# Reading an antibody interface on a sulfur relay protein

The target is a TusE/DsrC/DsvC family sulfur relay protein from Alphaproteobacteria. The site covers several helices and a connecting loop, and the binder is an antibody Fv with a heavy chain (HC) and a light chain (LC).

Target sequence: MRTLPDKITELTLPSGKKVKVDGNGYLTDQHDWTPEFTEYRAEQEGITLTPLHHEIIKFIRDWEEEHGIMPDVRFVFKYLSKRNGVNKAGAKAVLYELFPYGYTGQAIKMAGMKQPRAWSTG

Starting design: VH: QVQLVQSGAEVKKPGSSVKVSCKASGGSFRKSEISWVRQAPGQGLEYLGYILPKLGIARYNQKFKGRVTITADKSTSTAYMELSSLRSEDTAVYYCARAGKKKKLLYPLAYWGQGTMVTVSS VL: DVVMTQSPLSLPVTLGQPASISCRSSQSLLESYSYTYLYWFQQRPGQSPRRLIYKTSNRDSGVPDRFSGSGSGTDFTLKISRVEAEDVGVYYCMQENVDSTTFGQGTKLEIK

All structures and binding effects here are computed, not measured. Numbering runs sequentially along each chain, without an antibody scheme. Each trial alters the parent, meaning the best design so far.

## CDR-H2 and the light-chain loops

Q: HC Leu52 rests against target Thr50, and LC Val98 against target Glu55 and Lys58. What does HC Leu52Phe + LC Val98Ala do?

A: The pair scores far below the parent, which stays. No reliable pose emerges. Phenylalanine may crowd its site or alanine may leave a gap, but the trial cannot separate them.

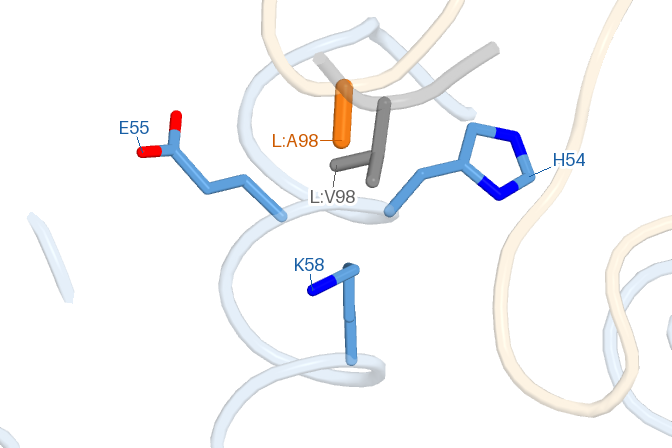
LC Val98Ala beside target His54, Glu55 and Lys58, with the old side chain gray, the new one orange and target residues blue. Throughout, dashed lines are the polar contacts of just the one model drawn; the discussion ignores those that don't recur across predictions.

Q: LC Tyr33 only grazes target Trp33, Lys58, Arg61 and Asp62. How does LC Tyr33Arg fare?

A: Predicted binding is stronger, and this becomes the parent. Arginine forms salt bridges with target Asp62 and Glu65. These probably outweigh both the nearby positive charge of target Arg61 and a lost contact between LC Tyr35 and target Pro35.

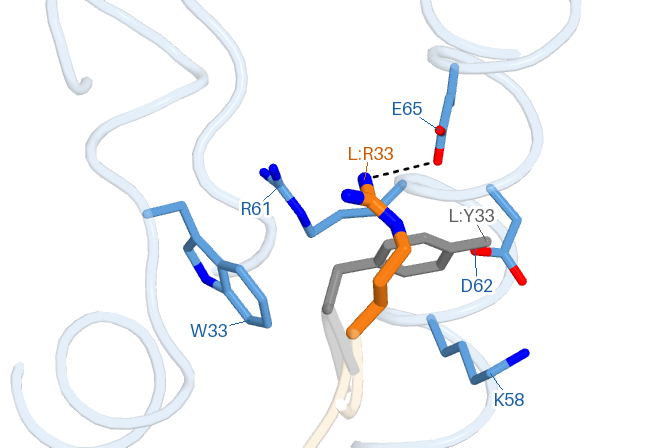
LC Tyr33Arg among target Trp33, Lys58, Arg61, Asp62 and Glu65.

## CDR-H3 and the target loop

Q: HC Lys104 lies against target Glu43, and its backbone hydrogen-bonds to that of target Leu49. What follows from HC Lys104Ala?

A: The swap is expected to reduce affinity sharply and is dropped. The complex cannot be modelled with confidence, so contacts offer no explanation.

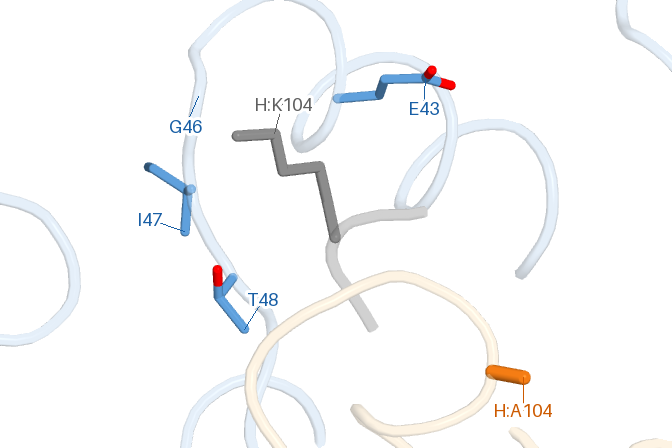
HC Lys104Ala laid onto the parent's pose, near target Glu43, Gly46, Ile47 and Thr48.

Q: Next door, HC Leu105 touches target Glu39 and Leu49. What about HC Lys104Ala + HC Leu105Lys?

A: This variant greatly outperforms the parent in silico, and both swaps carry forward. HC Ala104 keeps the backbone bond and sits against target Ala42 and Glu43, HC Lys105 touches target Leu49, and LC Tyr35 regains target Pro35.

Alanine fares very differently depending on its neighbor, which suggests that the two positions shape the loop together. HC Leu105Lys is not tested alone, so the gain belongs to the pair.

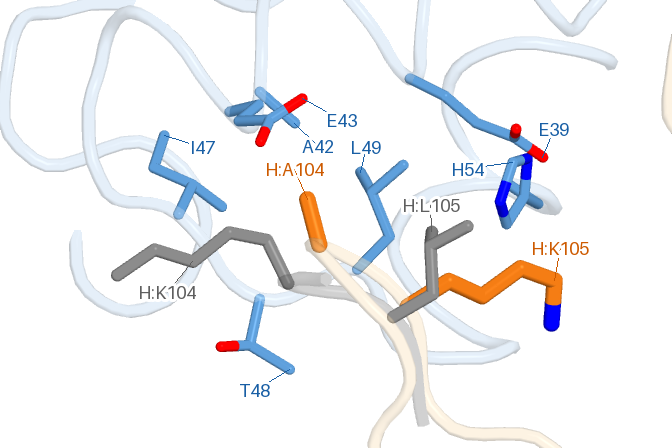
HC Lys104Ala + HC Leu105Lys near target Glu39, Ala42, Glu43 and Leu49.

## Around target Pro51 and His54

Q: LC Ser32 brushes target Trp33 and Arg61, while LC Tyr35 leans on target Pro35 and His54. Where does LC Ser32Val + LC Tyr35Asn land?

A: It scores far below the parent and is set aside. No dependable pose is found. Losing the aromatic ring's packing is a plausible cause, though valine may contribute.

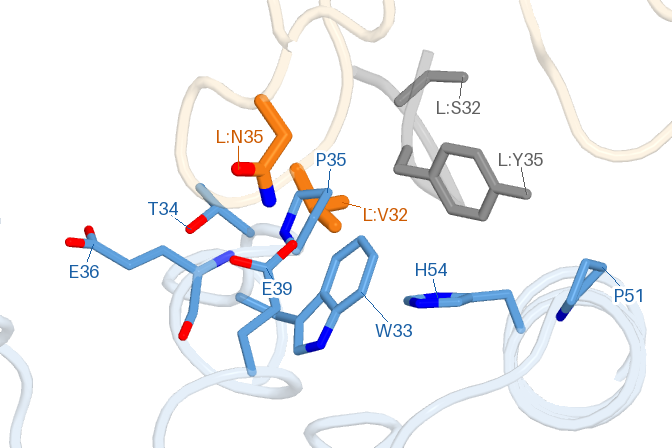
LC Ser32Val + LC Tyr35Asn laid onto the parent's pose, near target Trp33, Pro35 and His54.

Q: LC Val98 now nestles against target His54, Glu55 and Lys58. What happens with LC Val98Trp?

A: Predicted binding is weaker, so valine stays. Of those contacts, tryptophan retains only target Lys58, perhaps because its large ring cannot settle where valine fits.

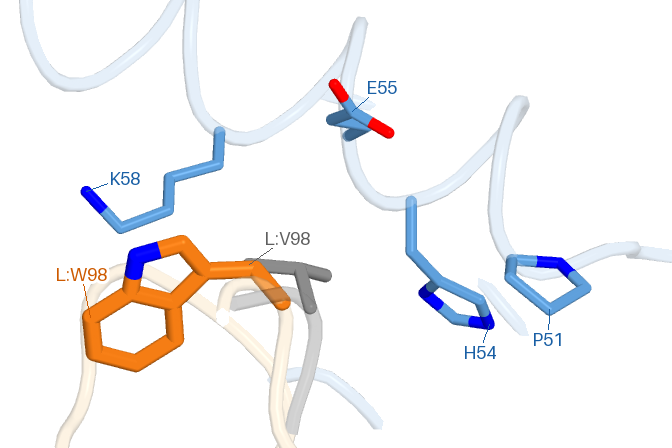
LC Val98Trp with target Pro51, His54, Glu55 and Lys58.

Q: HC Leu52 contacts target Thr50. How does HC Leu52Val compare?

A: It underperforms badly in silico, and leucine remains. Valine touches the target's own Leu52 instead of Thr50, and the backbone of HC Ala58 loses its hydrogen bond to target Arg83. The shorter side chain may change how CDR-H2 sits.

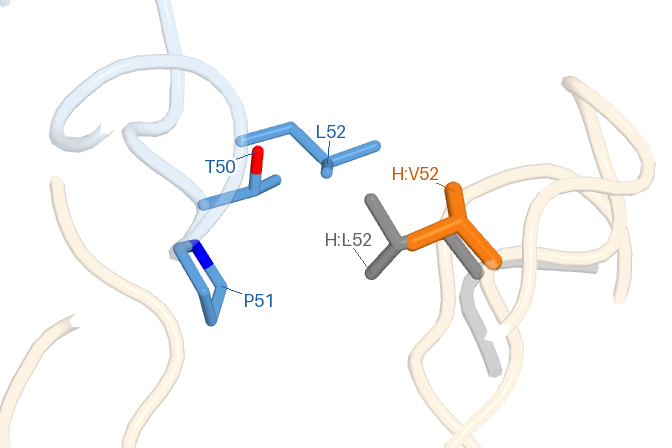
HC Leu52Val beside target Thr50, Pro51 and Leu52.

Q: HC Glu33 presses against target Pro51. What is the effect of HC Glu33Ala?

A: The swap is expected to hurt considerably and is not kept. With no trustworthy pose, the reason is uncertain, but alanine may be too short to reach the proline. Even a charged side chain can supply packing through its carbon atoms.

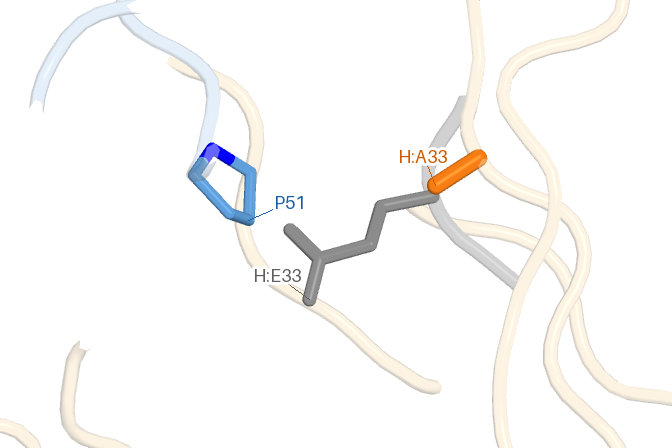
HC Glu33Ala next to target Pro51.

## CDR-H3 and CDR-L1

Q: HC Leu106 rests on target Thr48 and shares a backbone hydrogen bond with target Leu49, while LC Arg33 pairs with target Asp62 and Glu65. What does HC Leu106Asp + LC Arg33Tyr bring?

A: Predicted binding is much weaker, and the parent stands. The pose is unresolved. Tyrosine cannot form arginine's salt bridges, and aspartate puts a charge where a nonpolar side chain packed, so both may be costly.

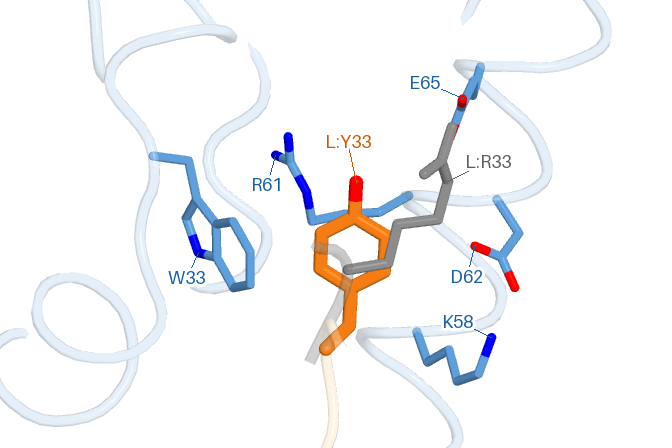
LC Arg33Tyr among target Trp33, Lys58, Arg61, Asp62 and Glu65.

Q: HC Lys105 touches target Leu49. How does HC Lys105Val perform?

A: It is expected to enhance affinity and joins the parent. Valine contacts target Glu39 as well as Leu49. Hydrophobicity alone is an unlikely explanation, since leucine scores poorly beside HC Ala104. Valine's compact shape may suit this version of the loop.

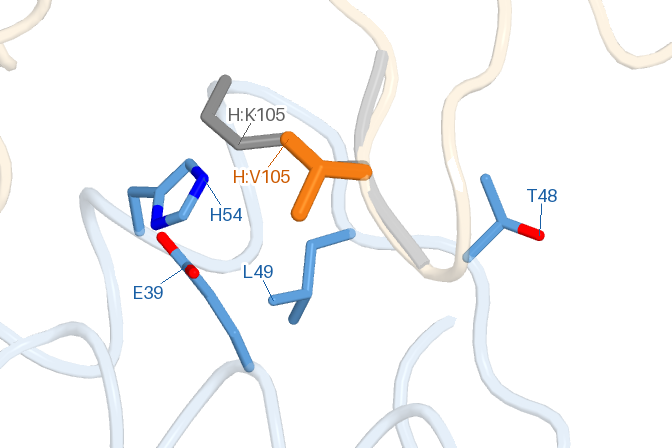
HC Lys105Val with target Glu39, Thr48, Leu49 and His54.

## Aromatic contacts with target prolines

Q: HC Tyr50 lies against target Pro51 and hydrogen-bonds to target Arg83, while LC Tyr35 meets target Pro35 and His54. What comes of HC Tyr50Asp + LC Tyr35Asp?

A: The variant scores far below the parent and is discarded. Neither aspartate holds a steady target contact, probably because each is too short and polar to replace a ring.

The interface also shifts. HC Leu52, HC Arg59 and LC Tyr37 pick up target Leu52, Pro51 and His54, respectively, while HC Lys103 loses target Glu43 and LC Ser34 loses target Lys58.

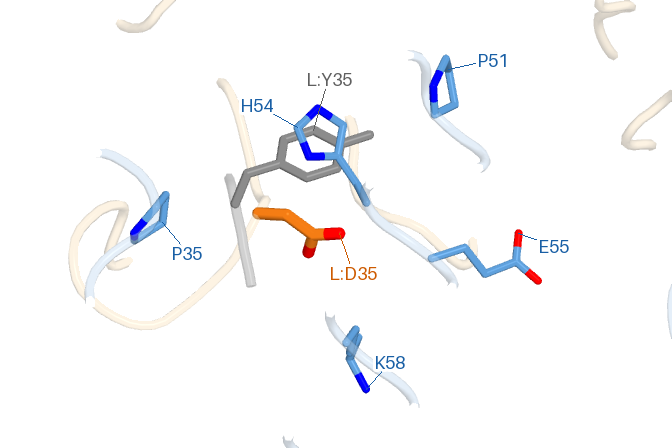
LC Tyr35Asp near target Pro35, Pro51 and His54.

Q: Suppose only the tyrosine facing target Pro51 and Arg83 changes. How does HC Tyr50Ile do?

A: A large loss of affinity is predicted, so tyrosine stays. Isoleucine hardly reaches target Pro51, and its side chain cannot hydrogen-bond. Elsewhere, LC Arg33 comes close to the like-charged target Arg61. Nonpolar character alone seems insufficient to replace this tyrosine.

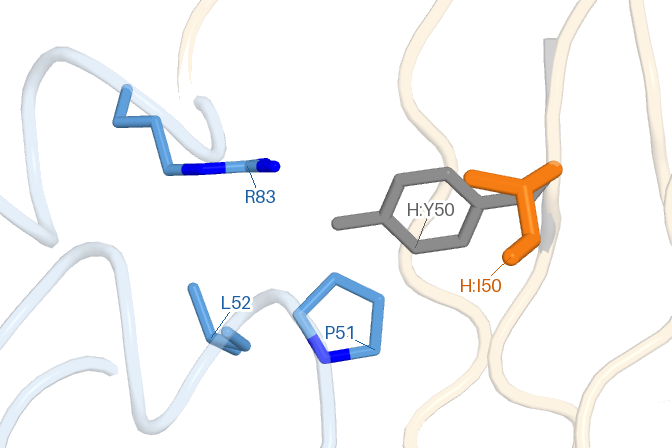
HC Tyr50Ile beside target Pro51, Leu52 and Arg83.

## Charged contacts in CDR-H2 and CDR-L3

Q: HC Lys54 lies along target Glu97 and forms a salt bridge with it. What does HC Lys54Leu change?

A: Predicted binding is about the same, and the parent is retained. Leucine keeps the packing without the salt bridge, suggesting that this charge pair adds little.

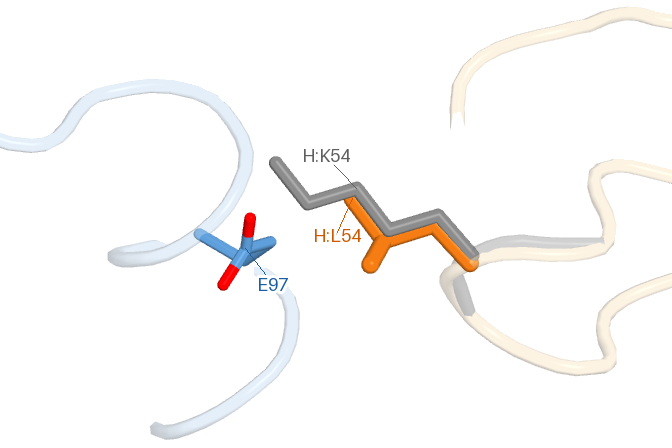
HC Lys54Leu next to target Glu97.

Q: LC Asp99 makes only glancing contact with target Lys58. What about LC Asp99Glu?

A: It scores roughly level with the parent and is not adopted. The longer glutamate does form a salt bridge with target Lys58, but the cost of shedding water and ordering flexible side chains may cancel the benefit.

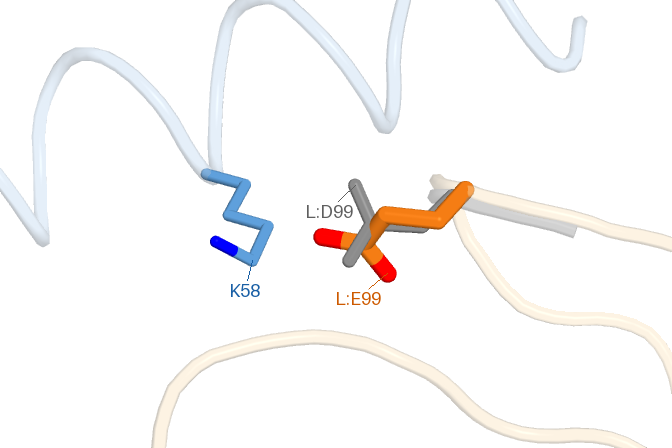
LC Asp99Glu next to target Lys58.

Q: HC Arg59 makes a salt bridge with target Glu55 but sits near the positive target Arg83, the hydrogen-bond partner of HC Tyr50. How does HC Tyr50Gln + HC Arg59His fare?

A: The pair underperforms in silico, leaving the parent in place. Glutamine keeps tyrosine's contact with target Pro51 but not its hydrogen bond. Histidine loses the salt bridge and only skims target Arg83. These losses probably outweigh any eased repulsion and a new contact between HC Leu52 and target Leu52, though neither swap is isolated.

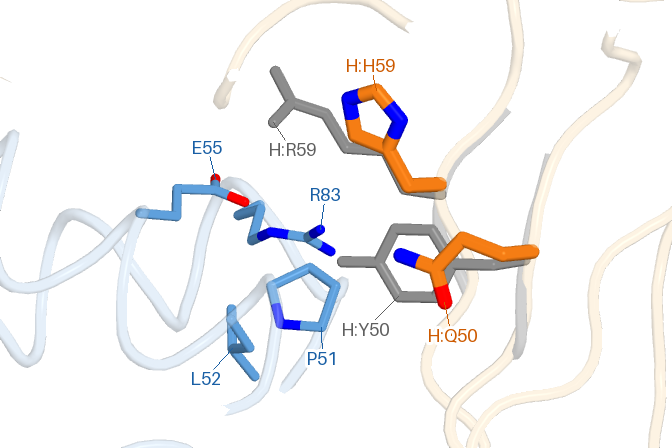
HC Tyr50Gln + HC Arg59His with target Pro51, Leu52, Glu55 and Arg83.

## The whole interface

The best design carries LC Tyr33Arg + HC Lys104Ala + HC Leu105Val. It scores far above the start, and its interface is predicted with confidence.

Final design: VH: QVQLVQSGAEVKKPGSSVKVSCKASGGSFRKSEISWVRQAPGQGLEYLGYILPKLGIARYNQKFKGRVTITADKSTSTAYMELSSLRSEDTAVYYCARAGKKKAVLYPLAYWGQGTMVTVSS VL: DVVMTQSPLSLPVTLGQPASISCRSSQSLLESRSYTYLYWFQQRPGQSPRRLIYKTSNRDSGVPDRFSGSGSGTDFTLKISRVEAEDVGVYYCMQENVDSTTFGQGTKLEIK

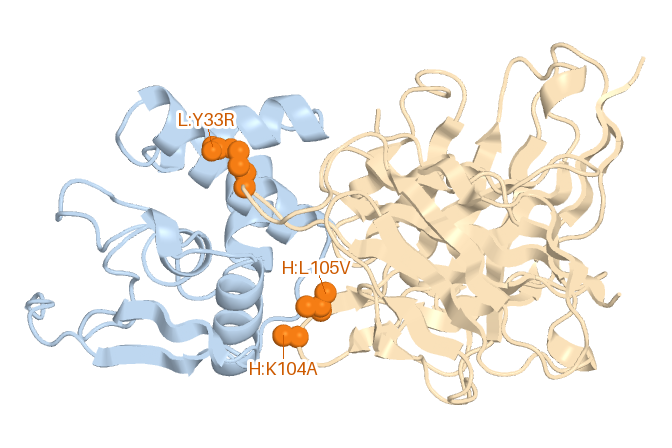
The final complex, with the target pale blue, the binder pale orange and side chains that differ from the start as orange spheres.

The predictions favor a CDR-H3 whose backbone pairs with target Leu49, with compact HC Ala104 and Val105 beside HC Leu106. HC positions 104 and 105 are best judged together. At LC position 33, they favor arginine reaching target Asp62 and Glu65.

Around target Thr50 and Pro51, they favor keeping HC Glu33, HC Leu52 and HC Tyr50, which offers both a ring and a hydrogen bond to target Arg83. Near target His54, they favor the modestly sized LC Val98 and probably the aromatic LC Tyr35, although the latter changes only in paired swaps.

Shortening HC Glu33 or Leu52, replacing HC Tyr50, putting a bulky ring at LC position 98, or combining HC Ala104 with Leu105 is expected to hurt. Salt bridges need judging individually: removing one at target Glu97 or adding one at target Lys58 leaves predicted binding about the same.